# Nanobody variants against a Streptomyces NAD(P)-dependent oxidoreductase

The target, an NAD(P)-dependent oxidoreductase or one domain of it: MATVGAAVRALGPAGPRVIHMGGGAGLLNDGGVRFFDAPGFPEEFKPYAIGQIQALDAYLALDEGVTWTYLSPPPVHFAPGERTGRYRTGLDRPVAGADGQARISYEDYAAALVDEIETPRHLNRRFTVG

The starting nanobody, numbered sequentially along the chain: DVQLVESGGGLVQAGGSLRVSCAASGRGVSRYAMGWFRQAPGKEREFVAAISSSGRSTYYADSVKGRFTISRDSAKNTVYLQMNSLKPEDTAVYYCAAQLFSNPFFLQFPELIGYWGQGTQVTVSS

The two are predicted to dock like this:
Amino acid sequence: MATVGAAVRALGPAGPRVIHMGGGAGLLNDGGVRFFDAPGFPEEFKPYAIGQIQALDAYLALDEGVTWTYLSPPPVHFAPGERTGRYRTGLDRPVAGADGQARISYEDYAAALVDEIETPRHLNRRFTVG
Amino acid sequence: DVQLVESGGGLVQAGGSLRVSCAASGRGVSRYAMGWFRQAPGKEREFVAAISSSGRSTYYADSVKGRFTISRDSAKNTVYLQMNSLKPEDTAVYYCAAQLFSNPFFLQFPELIGYWGQGTQVTVSS
């Protein structure tokens, strides 16, 4: 699992805000359960997943004063690859791309972050890409 | 890019054994976790077993634990499912699946599968 769970401050058309590079284990499977909560979740991934889930919970609890966006990668198929500039967005569940698979390169994930800074579409919420 | 070809399906009597195989080819296949799903007529495709890219970790559906064994020959990029003590309810088309992740845990979720094989029929008669 990637270690890209950093937060950055951004200044764009929506004003200053925090952009958080989140985790995928808090996304929902087809049954409506977080991947993290499914039986047998690997112990070696728990510290990172818990940290990213707690971070999302902290953002969701903010009342005012900070505008934020949290971008979850898919829980698998998130690896170095090609920068294509193409991706699809979703909210709470992994999103399949044009090839029917929930995947994204690190390069296109970074492009999605920049696109969100330049054209905000997910203020005070989590979204995901694939 | 990645191709999965199943073989070894057939007809077997209840209580019998059968081994199905999945040969994987394509770029980077050695980094993929692999496993098996099955689909009986009129039912949804269900998870059976998964094995890590290294072959060291496995994960099984409760319905097959103790009866089925998944294994991997990394040199051949081939995954095997040894099915023992077969029951009529094991009758299904068995599909090979592959996922770009080293741990087999996430392979149980069909929405996260990267590649599917075409399937091989296993029929268990009474």

Every structure and binding outcome described here was computed, not measured.

## CDR3 and the target's N29–P42 stretch

The first variant combined F109L and Y115R, and its predicted binding was far worse than that of the starting design, the first incumbent. Binder F109 had rested against target N29, F35 and A38, while Y115 only grazed target Q101 and R103. Leucine offered less surface than the ring, and arginine risked repelling target R103. Either could explain why the variant found no reliable pose.

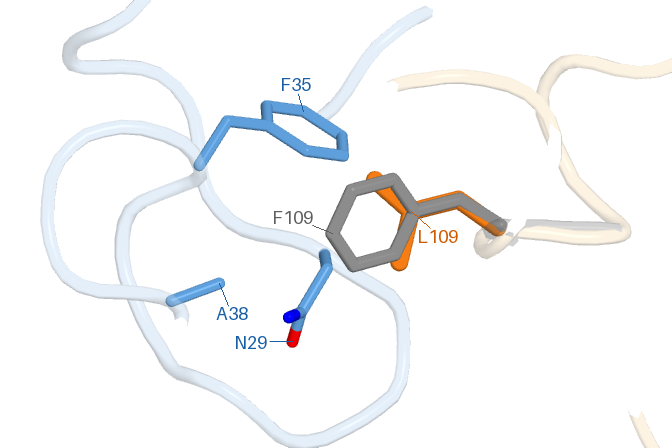
F109L near target N29, F35 and A38, with the old side chain gray, the new one orange and target residues blue. Throughout, dashed lines are the polar contacts of just the one model drawn; only those that persist from model to model count as bonds in the text.

The binder bearing Y59I and F105N was predicted to stick much less well than the incumbent. Y59, in CDR2, had hydrogen-bonded to the backbone of target P39, and F105 had covered target A38, G40, F41 and P42. Isoleucine lacked the hydroxyl, and asparagine was a small, polar cover for a largely nonpolar loop. No dependable complex emerged.

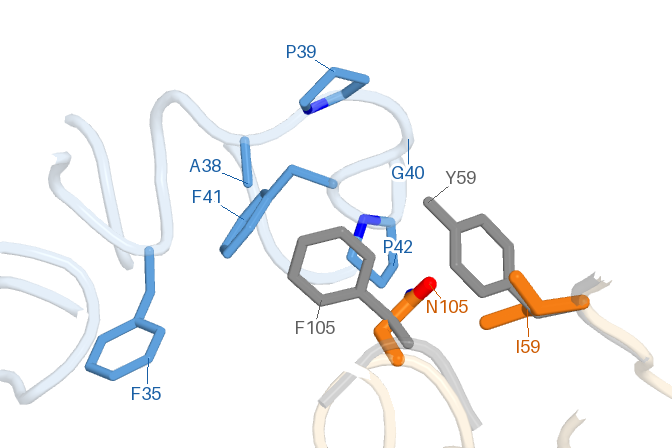
F105N and Y59I beside target F35 and A38–P42.

Together, F109W and G114Q sharply reduced modelled binding. Tryptophan may have been too large for the spot beside target F35. Binder G114 had made a backbone hydrogen bond to target Q101, and adding a side chain may have disfavored that geometry. With the pose uncertain, neither explanation could be checked.

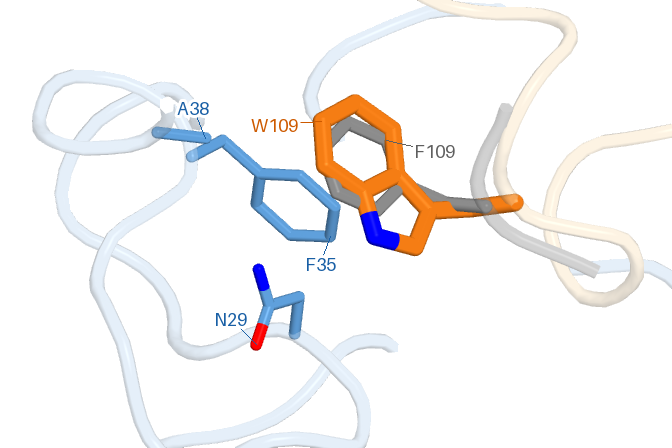
F109W with target N29, F35 and A38.

When the F106W and G114A variant was set against the incumbent, its computed binding was far inferior. Binder F106 had nestled among target F35, F41, P75 and V76, a hydrophobic patch that perhaps had no room for tryptophan. Even alanine restricts a backbone more than glycine, so either mutation could have unsettled the complex.

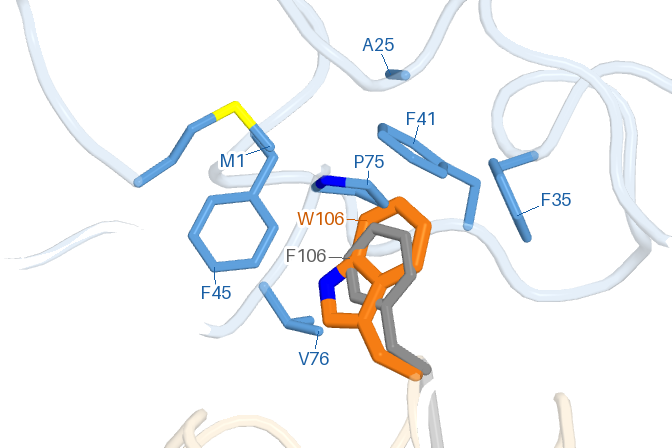
F106W among target F35, F41, F45, P75 and V76.

F105Y with G114P probably impaired binding severely, leaving no clear pose. Tyrosine kept the ring that had faced target A38 and G40–P42. Proline was the more drastic change, because it stiffens the backbone and has no amide hydrogen to donate. It plausibly disrupted the bond from position 114 to target Q101.

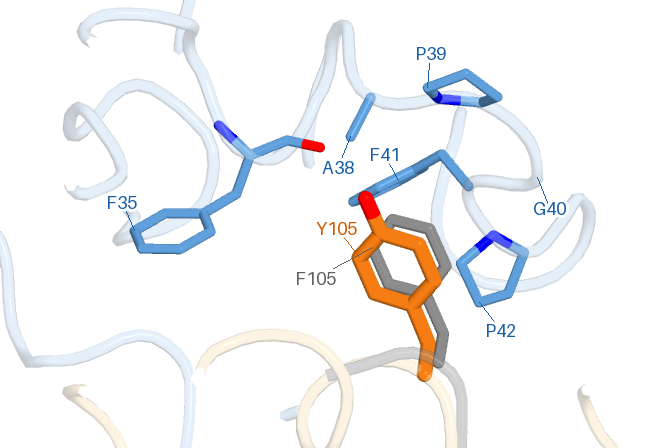
F105Y beside target F35 and A38–P42.

With F109R and E111R, the binder was expected to hold the target far more weakly. Binder E111 had hydrogen-bonded to the backbone of target D30 despite their like charges, so a positive residue seemed a reasonable match. Yet the variant docked nowhere with confidence. Losing that bond, or placing a charge against target F35 at position 109, may have outweighed any attraction.

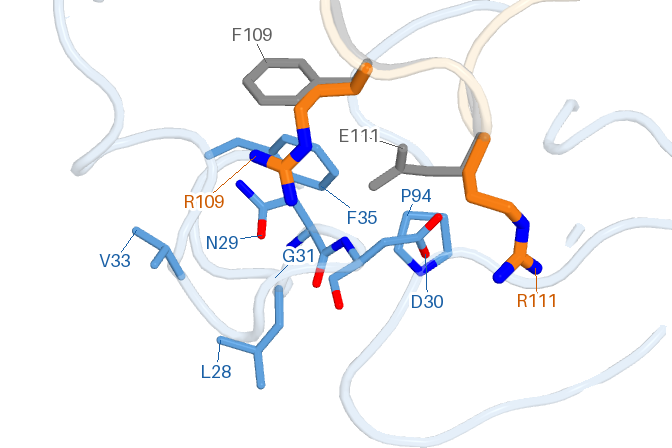
E111R and F109R near target N29, D30, F35 and P94.

## Around target V76 and H77

The pair F101D and S102V boosted predicted binding, and this variant became the incumbent. Binder F101 had leaned on target F45 and V76, whereas S102 had no lasting contact. Afterwards the roles were reversed: D101 made no steady contact, and V102 packed against target V76 and H77.

Binder F106 also reached target F45 while leaving F35 and P75, and binder Q99 lost touch with target V76. Valine's branched, nonpolar side chain probably suited the V76 surface, while F106 took over at F45. Neither mutation was tested alone, so the gain belonged to the pair.

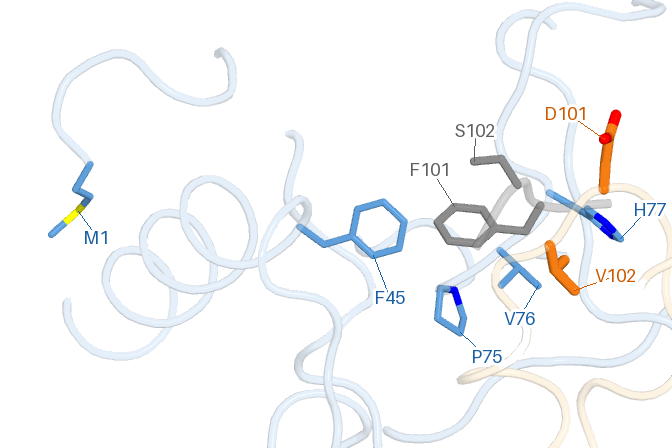
F101D and S102V beside target F45, P75, V76 and H77.

## The A38–P42 loop and target F35

Compared with the new incumbent, the F105H and F109W variant was far inferior in predicted binding and had no trustworthy pose. Histidine put a smaller, more polar ring where phenylalanine had met target F41 and P42. Tryptophan again added bulk beside target F35, and the two effects could not be separated.

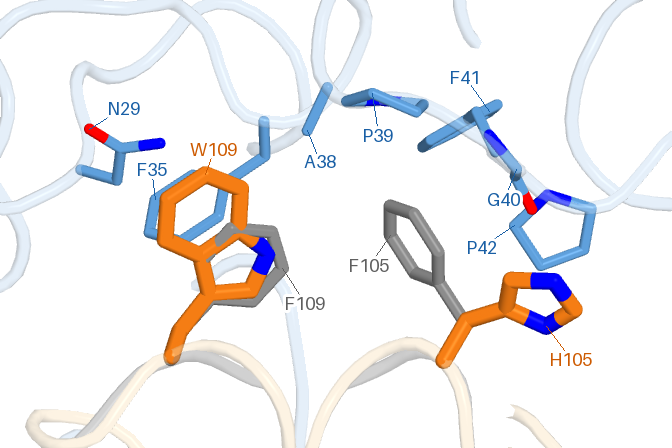
F105H and F109W with target N29, F35 and A38–P42.

F105L with L112M was a probable heavy loss, again without a settled complex. Both positions stayed hydrophobic, but leucine lacked the flat face that F105 had laid on the target loop. Methionine was more flexible than L112, which had fitted against target F35, P75 and V76. The result suggested that shape mattered as well as hydrophobicity.

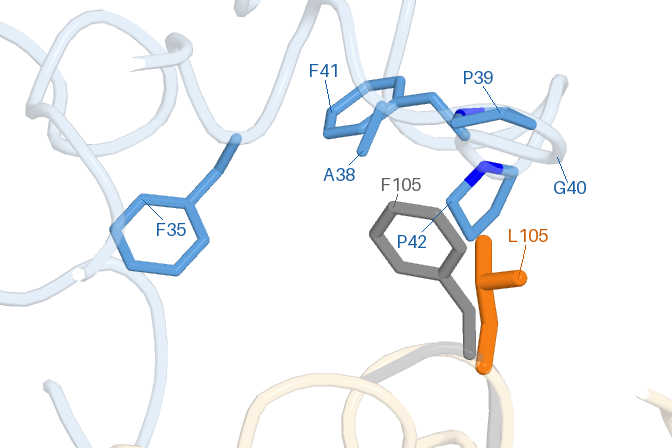
F105L beside target F35 and A38–P42.

The binder carrying Y59L and F105Y was predicted to stick better than the incumbent, and replaced it. Y105 kept the old ring's contacts, added packing against target P39, and hydrogen-bonded to the backbone of target F35 and A38. L59 had no steady contact, but binder Q108 now bonded to the P39 backbone in place of Y59. Binder N103 left target P42.

Tyrosine plausibly suited this loop because its ring covered nonpolar surface while its hydroxyl could reach backbone groups, although Y59L may also have contributed. The earlier loss with F105Y had come alongside G114P and before the mutations at 101 and 102, so context evidently mattered.

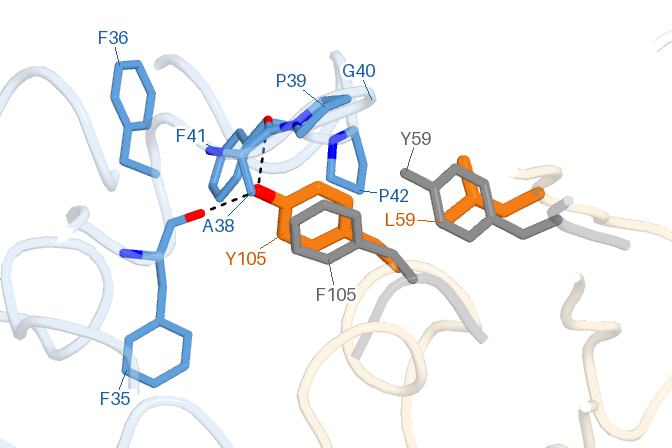
F105Y and Y59L with target F35, F36 and A38–P42.

N103S and E111W together cut modelled binding steeply. Binder N103 had touched target F45, which the shorter serine might not reach. E111 by then lay against target N29, D30 and F35 and still bonded to the D30 backbone. Tryptophan removed the like charge but may have crowded this site, and no convincing pose remained.

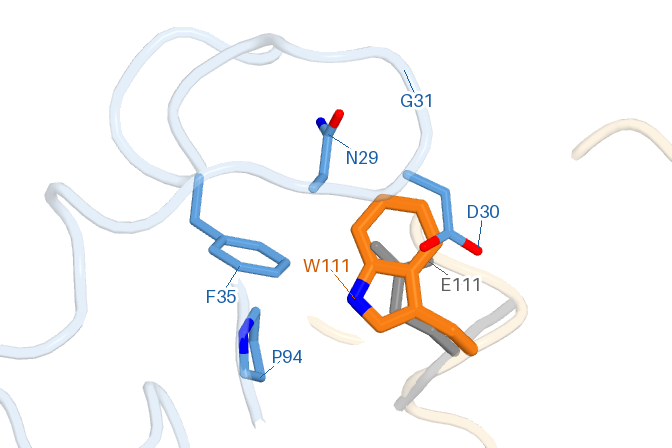
E111W near target N29, D30, F35 and P94.

The Y105F and L112Y variant proved far inferior to the incumbent in computed binding, with its placement unresolved. Restoring phenylalanine removed the hydroxyl that presumably bonded to the target's F35 and A38 backbone. Since earlier incumbents had docked with F105, the larger tyrosine at 112, facing target F35, P75 and V76, was also a suspect.

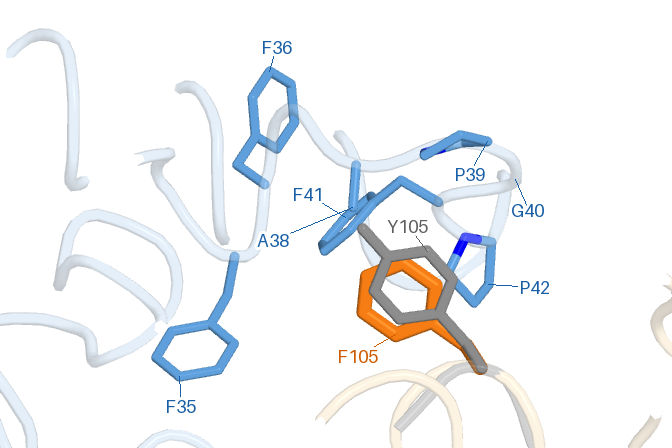
Y105F beside target F35, F36 and A38–P42.

## Contacts with target H77 and D30

L100H with F109W probably weakened binding greatly. Binder L100 had bonded to target H77 through its backbone, which histidine could in principle also do, so that contact did not explain the lack of a credible pose. Tryptophan at 109 had now accompanied large losses with three different partners, pointing to a poor fit beside target F35 without proving it.

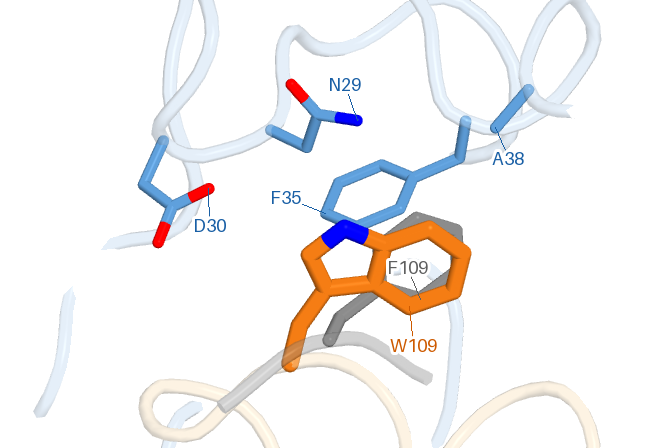
F109W with target N29, D30, F35 and A38.

Bearing Q99H and E111I, the binder was predicted to stick far worse, although it kept a defined pose. H99 still packed against target H77 and now hydrogen-bonded to it, but lacked Q99's bond to target Q101. I111 touched target P94, giving up E111's contacts with N29, D30 and F35.

Elsewhere, binder N103 gained packing on target P42 and a hydrogen bond to E44. However, binder L100 and V102 lost their contacts with target H77, and Y105 stopped packing on target A38. The new contacts apparently could not make up for those surrendered.

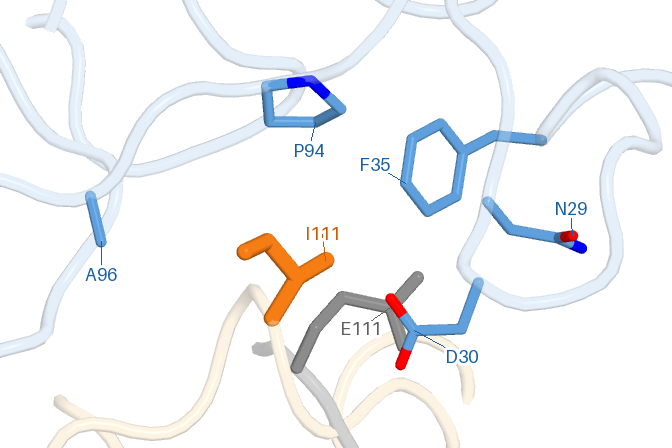
E111I near target N29, D30, F35, P94 and A96.

Y105H and E111D in combination greatly reduced expected binding and left the pose in doubt. Histidine probably could not span the target loop and reach its backbone as tyrosine had. Aspartate kept the negative charge near target D30, but on a shorter side chain that may have missed the hydrogen bond.

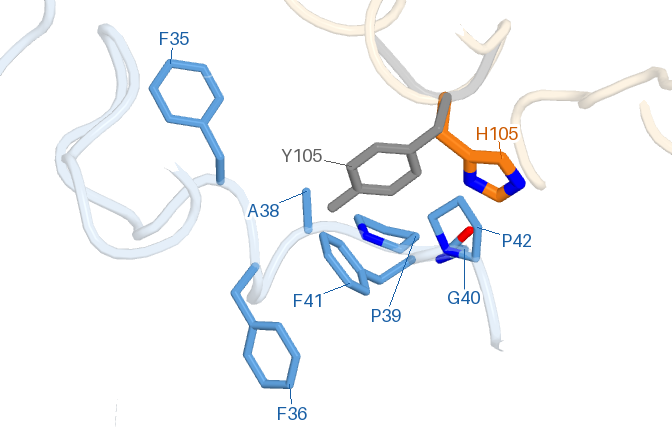
Y105H beside target F35, F36 and A38–P42.

Set against the incumbent, the Q99S and F109Y variant was predicted to bind far more poorly, and no firm pose was found. Serine was probably too short to reproduce Q99's contacts with target H77 and Q101. At 109, the added hydroxyl may have lacked room or a partner among target N29, F35 and A38.

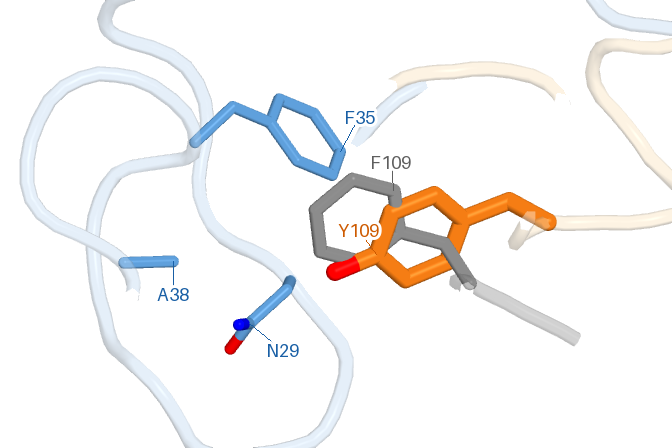
F109Y with target N29, F35 and A38.

## The interface as a whole

The best design carried Y59L, F101D, S102V and F105Y. It was predicted to bind far better than the starting nanobody, through a confidently modelled interface.

Its sequence: DVQLVESGGGLVQAGGSLRVSCAASGRGVSRYAMGWFRQAPGKEREFVAAISSSGRSTLYADSVKGRFTISRDSAKNTVYLQMNSLKPEDTAVYYCAAQLDVNPYFLQFPELIGYWGQGTQVTVSS

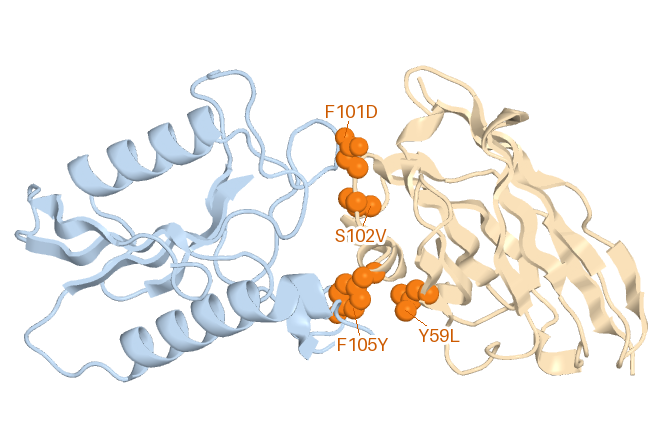
The final complex, with the target pale blue, the binder pale orange and side chains that differ from the start as orange spheres.

The predictions favored a binder that engaged this target through CDR3, with closely fitting hydrophobic side chains and hydrogen bonds to the target's backbone. Tyrosine at binder position 105 covered the target's A38–P42 loop, with Q108 bonding to P39. Valine at 102, paired with D101, met target V76 and H77. Phenylalanines at 106 and 109 and leucine at 112 covered target F45, V76, F35 and P75 between them, with N103 also touching F45.

At the edges, the models favored keeping Q99 and the backbone bonds from L100 and I113, which held target H77 and Q101. They also favored glutamate at 111, despite the like charge of target D30.

Because mutations always came in pairs, the warnings were less specific. Predicted binding fell sharply in every variant that replaced F109, E111 or G114, enlarged F106, altered L112, or put asparagine, histidine or leucine at 105. Extra bulk or new charge against the F35 patch looked best avoided.